Mutating a minibinder against a Paenibacillus DUF4304 protein

The starting design was an 82-residue minibinder whose three helices lay against a DUF4304 domain-containing protein from Paenibacillus. Every structure and outcome here reflects a prediction model's view of the interface, not a laboratory measurement.

Target sequence: MRTSEFRKLIKKHLAPTLNEFGFIGTDHHFVKDTKNHVINAIVIQADKNGGSCVVDLGVHLDFLPNTIKEYIPSSKLTVYDCEFRTRLVNELKWFQKNVLRNKEREIWFRYGHTEEESKTVIQEMKDMILSQGTSYFSQFN

Starting design: GEEKIEAFEEEAKAKFAALNAVGGDPKNPEFVQAIKDFIDALQTLIEQTEEKPEEERSEDEQAFLNNTQIIKAKLEVFVAQQ

Modelled complex:
Amino acid sequence: MRTSEFRKLIKKHLAPTLNEFGFIGTDHHFVKDTKNHVINAIVIQADKNGGSCVVDLGVHLDFLPNTIKEYIPSSKLTVYDCEFRTRLVNELKWFQKNVLRNKEREIWFRYGHTEEESKTVIQEMKDMILSQGTSYFSQFN
Amino acid sequence: GEEKIEAFEEEAKAKFAALNAVGGDPKNPEFVQAIKDFIDALQTLIEQTEEKPEEERSEDEQAFLNNTQIIKAKLEVFVAQQ
């Protein structure tokens, strides 16, 4: 399944849940302004060849610029602009897992060839975001 | 050990929560002071992690040090501009 096709399924099956939890986004980029200078980001980073993705989590302090001294609006925030960032792995820790990519610990979601296979993978992504992702973000409240 | 580091991690989280609770104008002296307090907590974590020699540090510990120094430096620049 191509990335563009998978993103349509994200829009249909994942985005409504994330929107209900206060994230603004449609298919691969979701941000939540928590209104205490803290912005939470969820970015679904697709493999350039399609067929798989990772989920990146970011926490940005809105009074800080990025490394090239630009102030990035929440609608354009990437995880690389975030001060605190991680990729969904097994246990998420505040200080010990603030690394975007580690092949031994990252989780690749392989969304298969059919809509049914991809919907199953989206449910797995949703479950991990709502459990481990929520746990990660709660450490910044 | 790890229990000591965890205690300092909880202190850093508490300073972060206090920073969020102040809120408001970034030029507010109470907000700037909360950032200074958070910077101090990050420095303590750095020092505790650096107690172990570099050759004894795990990749995760070294990544933590590198990223935390970047965050601390960004916060220090912000404080200096206020």

On binder helix 1, F16 sat among the target's hydrophobic V38, L61, F84 and F140. Binder F31 and I35 on helix 2, and L75 and F78 on helix 3, gathered around F63 in a target loop, while binder K74 formed a salt bridge with target E83. Each mutant was made from, and compared with, the best binder so far, called the working design.

E9H/F31V changed a helix 1 glutamate that rested on target F95 and a helix 2 phenylalanine that met target H37 and F63. The pair was predicted to be very harmful, and the binder could not be placed reliably. Valine may have been too short to replace the ring, but the histidine could also have been responsible.

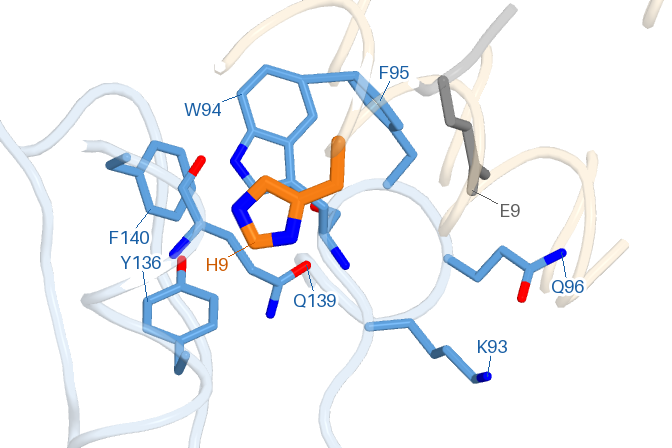
E9H overlaid on the earlier pose near target W94 and F95, with the old side chain gray, the new one orange and target residues blue. Dashes in these pictures mark polar contacts in a single prediction; the text goes by what most predictions agree on, which may be fewer bonds.

K13Y replaced a helix 1 lysine lying against target W94 and Q139. It underperformed in silico. The tyrosine kept both neighbors and hydrogen-bonded to them, but binder F38 lost target W94 and binder K74 lost its packing against target E83. Accommodating the ring may have cost more than the new bonds returned.

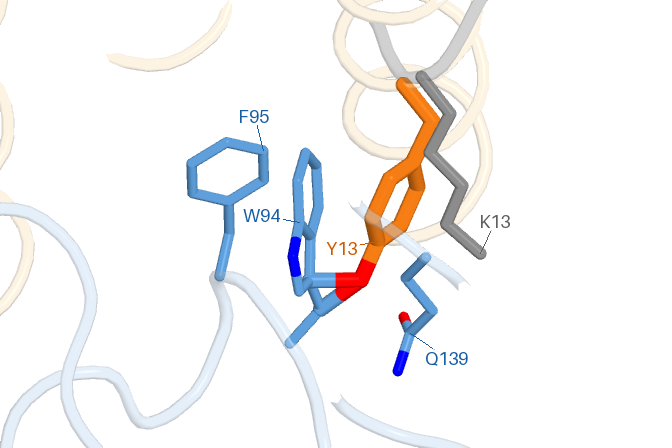
K13Y with target W94, F95 and Q139.

K74Y/F78A altered helix 3, where the lysine touched target L64, bonded to the P65 backbone and paired with E83, and the phenylalanine covered target F63 and L64. The prediction was strongly deleterious, with no dependable pose. A positive charge and a broad nonpolar surface disappeared together, and either loss could have mattered.

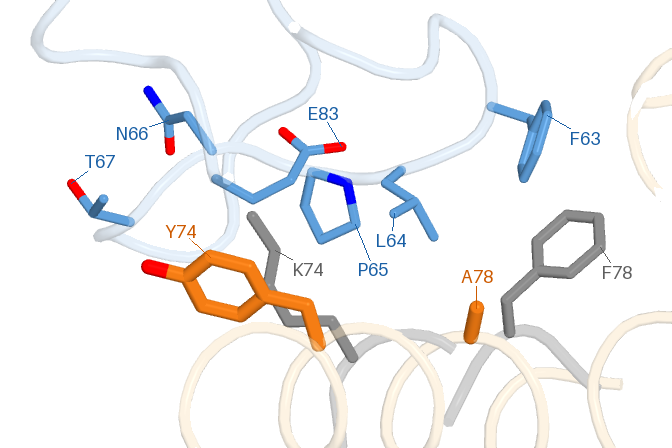
K74Y/F78A with target F63, L64, P65 and E83.

P26L changed a proline in the loop after binder helix 1 that only grazed target H37. The mutant outperformed the starting design in silico and became the working design. Leucine settled against target H37 and F63, probably extending the hydrophobic cover over that patch. Elsewhere, binder N67 gained a hydrogen bond to target R85, and binder K74 lost its packing against target E83.

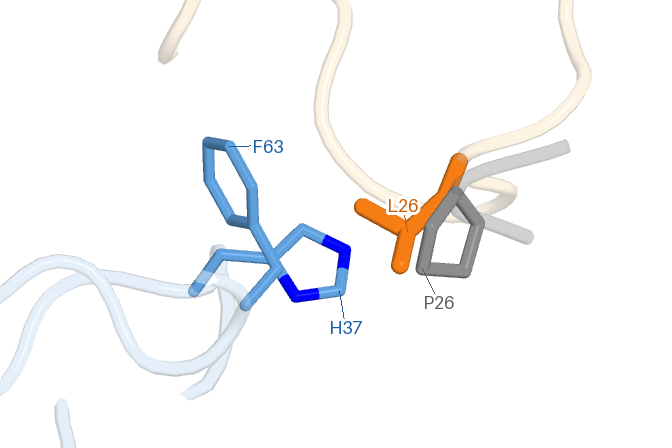
P26L with target H37 and F63.

D60E/F78L lengthened a helix 3 aspartate that by then only brushed target K97, and replaced the ring resting on target F63. It was predicted to be severely harmful, and no trustworthy placement emerged. Leucine is hydrophobic but lacks a flat aromatic face, which target F63 may favor, although D60E was not tested separately.

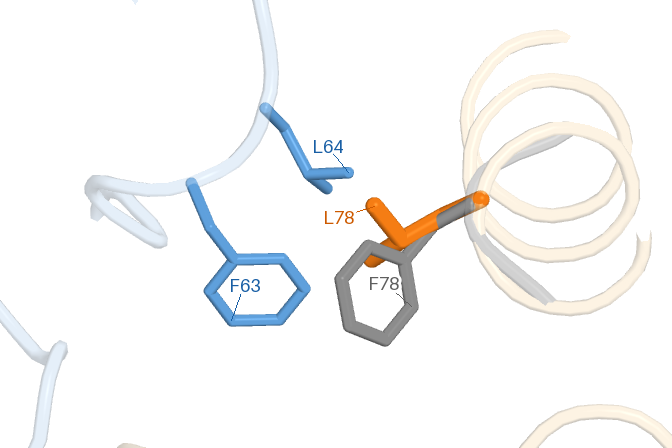
F78L overlaid on the earlier pose beside target F63 and L64.

D60Y/I71N changed the same aspartate near target K97 and a helix 3 isoleucine lying against target E83 and F84. The result was predicted to be neutral, and neither mutation was kept. In a shifted pose, the tyrosine found no lasting partner, while the asparagine left target F84 but stayed against E83 and bonded to its backbone. That polar contact may have offset the lost packing.

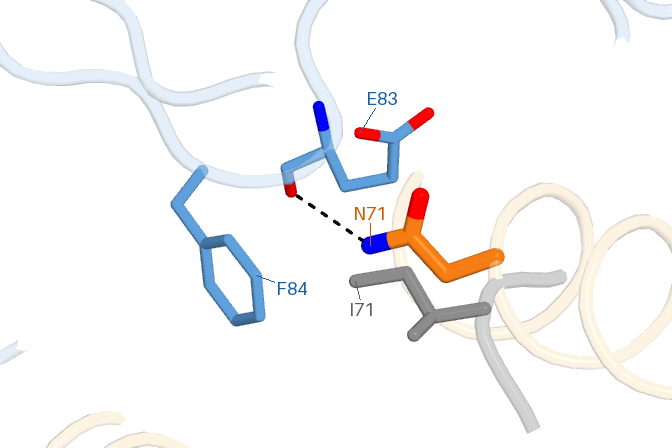
I71N with target E83 and F84.

F16D put an aspartate in place of the helix 1 ring nestled among target V38, L61, F84 and F140. It underperformed by a wide margin in silico. The aspartate merely skimmed target V38, F140 and N141, the pose moved, and binder N20 lost its bond to the target F140 backbone. A short, charged side chain probably could neither fill this hydrophobic pocket nor repay the cost of shedding water.

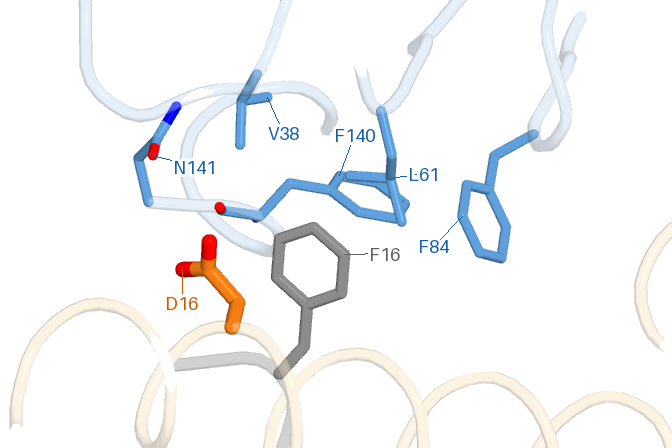
F16D with target V38, L61, F84, F140 and N141.

A18V/E30L changed positions on helices 1 and 2, neither in regular contact with the target. The pair was predicted to be beneficial and joined P26L in the working design. The new side chains also stayed clear of the target, yet the pose shifted. Binder F8 and A12 reached target F84, binder N20 moved its backbone bond from target F140 to N141, and binder F31 and I35 left target H37 and F63, respectively. An indirect effect on the helix bundle is possible, but the contacts did not explain the gain or assign it to either mutation.

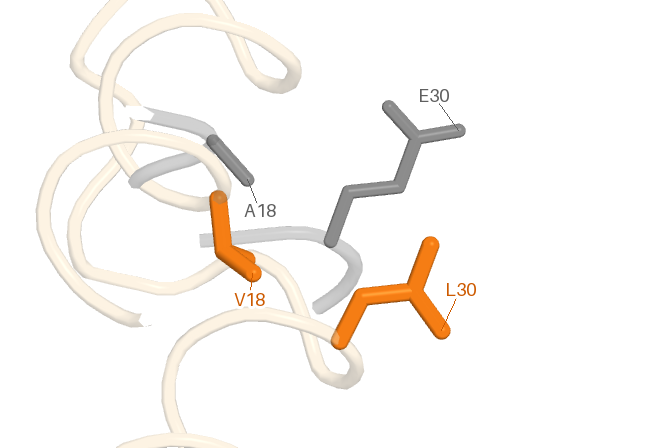
A18V/E30L, with no target residue close enough to be drawn.

K74A/L75W changed neighbors on helix 3. The lysine now lay along target L64, P65 and N66, bonded to the D81 backbone and paired with E83, while the leucine touched target L64. This mutant was predicted to be highly deleterious and had no reliable pose. Alanine cannot make the lysine's polar bonds, and tryptophan may also have crowded the target loop.

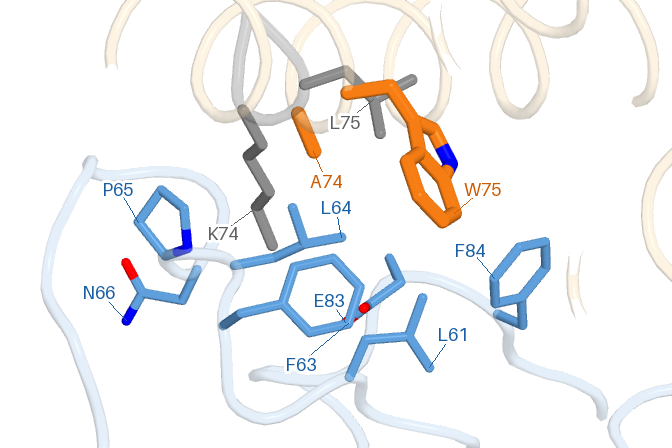
K74A/L75W with target F63, L64, P65, N66 and E83.

F16L exchanged the helix 1 ring among target V38, L61, F84 and F140 for leucine. It was predicted to be harmless but offered no advantage, so F16 stayed. Leucine retained those neighbors except F84, and the binder G24 backbone lost a bond to target N36. Set beside F16D, this suggested that the pocket needed hydrophobic bulk more than aromaticity.

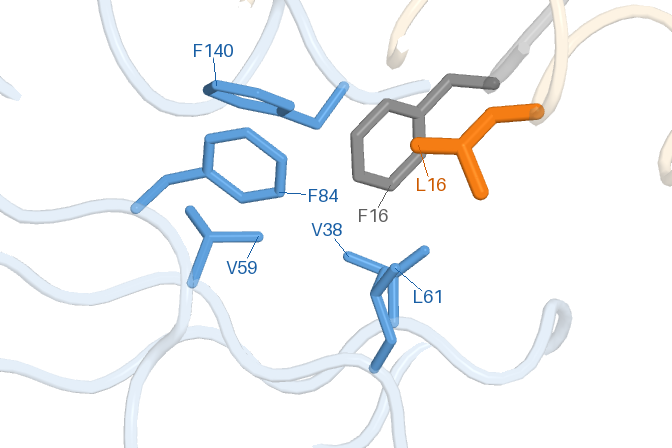
F16L with target V38, L61, F84 and F140.

L19I/K74R changed a helix 1 leucine touching target H37 and the lysine spanning target L64, P65, N66, D81 and E83. In silico, it underperformed badly. The pose shifted and the isoleucine only grazed target N36. Arginine kept the D81 bond and E83 salt bridge but no longer nestled against P65 or E83. Side-chain shape at either site may therefore have mattered even with the chemistry conserved.

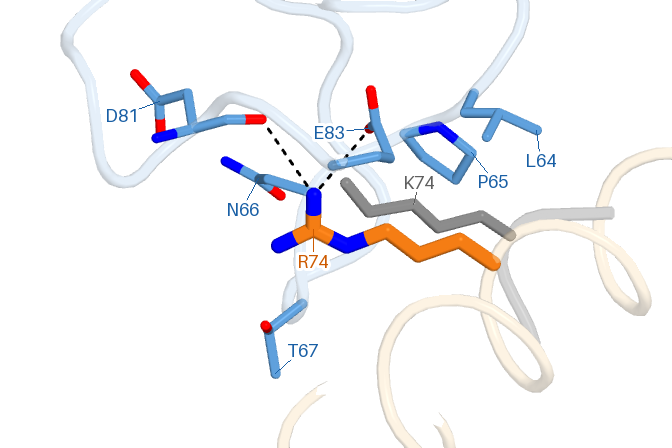
K74R with target L64, P65, N66, D81 and E83.

L26N placed a polar amide where the binder's loop leucine met target H37 and F63. It was predicted to be harmful. Asparagine scarcely reached either residue, and as the binder shifted, its helix 2 gained contacts while its F8, A12 and F16 left target F84. Together with P26L, this pointed to the value of a projecting nonpolar side chain here.

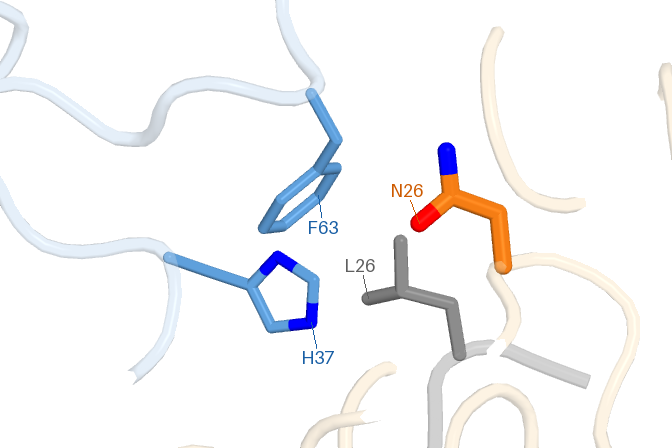
L26N with target H37 and F63.

F31L/F78L exchanged the rings on helices 2 and 3 that flanked target F63 for leucines. The pair was predicted to be strongly deleterious, leaving the binder's position uncertain. Aromatic packing around F63 may have been hard to replace, though the share of each ring remained unknown.

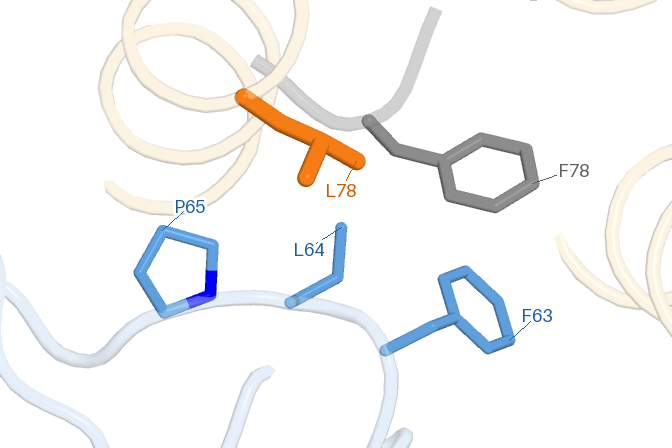
F78L with target F63, L64 and P65.

F8L/K74Y changed a helix 1 ring resting on target F84 and the lysine bonded to target D81 and E83. It underperformed greatly in silico, with no credible placement. Loss of the lysine's charge and fit was a plausible cause, but F8L could have contributed.

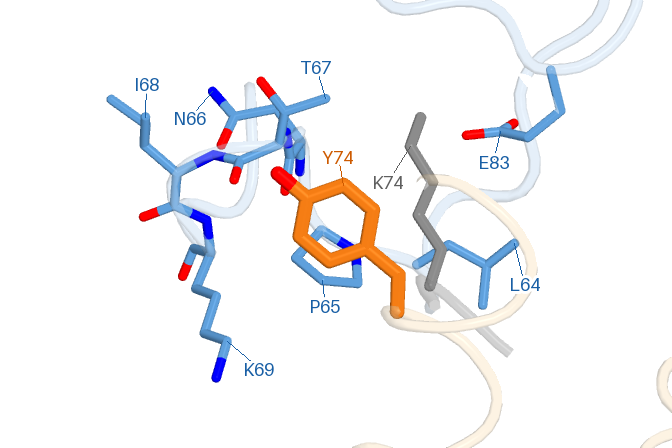
K74Y overlaid on the earlier pose near target L64, P65, N66 and E83.

A12M/K15F altered helix 1, where the alanine touched target F84 and the lysine had no consistent target partner. The pair was predicted to be helpful and entered the working design. Methionine reached target F84, Q139 and F140, and phenylalanine met target L61. Binder N20 regained its bond to the target F140 backbone, and binder I71 returned to target F84. Together the mutations probably filled out the hydrophobic surface around binder F16.

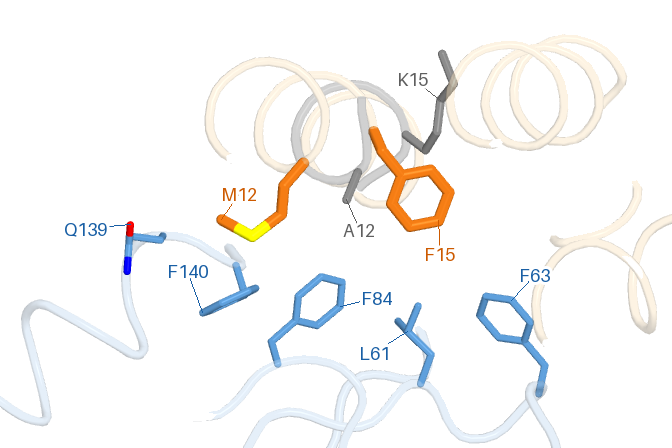
A12M/K15F with target L61, F84, Q139 and F140.

E9V replaced a helix 1 glutamate that no longer held any steady contact with the target. The prediction was neutral, and E9 was retained. Valine touched target V99 and binder F64 reached target L100, but binder N20 lost its bond to the target F140 backbone, so gains and losses may have balanced.

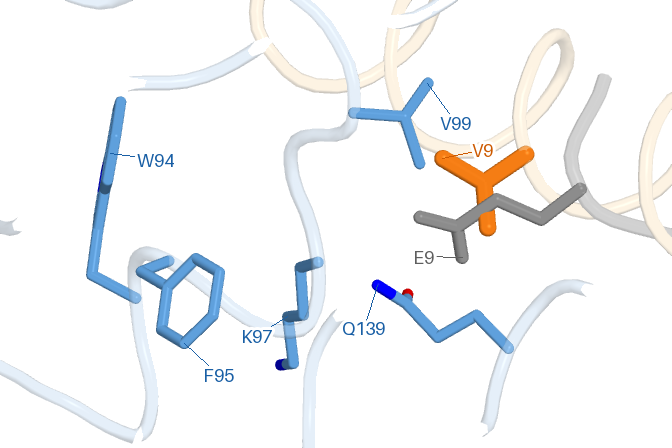
E9V with target W94, F95, K97 and V99.

The best design overall carried A12M/K15F/A18V/P26L/E30L. It far outperformed the starting design in silico, and its interface was predicted with confidence.

Final design: GEEKIEAFEEEMKAFFAVLNAVGGDLKNPLFVQAIKDFIDALQTLIEQTEEKPEEERSEDEQAFLNNTQIIKAKLEVFVAQQ

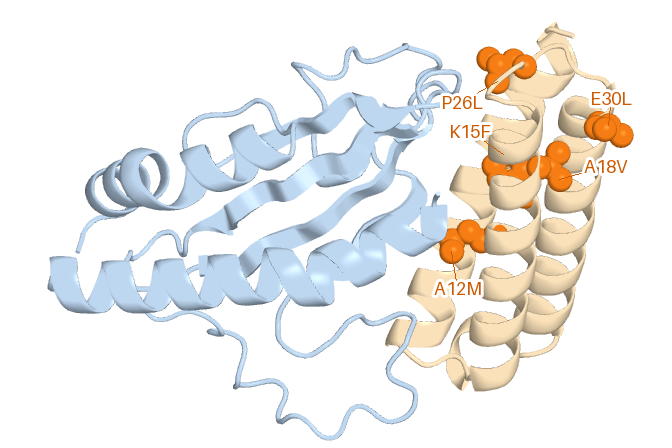
The whole final complex, with the target pale blue, the binder pale orange and side chains that differ from the start as orange spheres.

The predictions favored a binder that covered two neighboring hydrophobic patches. The target pocket of V38, L61, F84 and F140 accepted phenylalanine or leucine at binder position 16, and benefited from binder M12 and F15 added together. The patch at target H37 and F63 favored leucine over proline or asparagine at binder position 26, with the rings of binder F31 and F78 also meeting F63. Polar contacts bordered these patches: binder K74 with target E83 and the D81 backbone, binder N20 with target N36 and the F140 and N141 backbone, and binder N67 with target R85. Away from the interface, binder V18 and L30 were favored as a pair.

The predictions argued against putting aspartate in the pocket or a small polar residue at position 26. They also discouraged replacing binder F31, F78 or K74, even conservatively, although that evidence came entirely from double mutants. New contacts alone, as with K13Y and E9V, did not ensure a better prediction, so each is best weighed against what the rest of the interface gives up.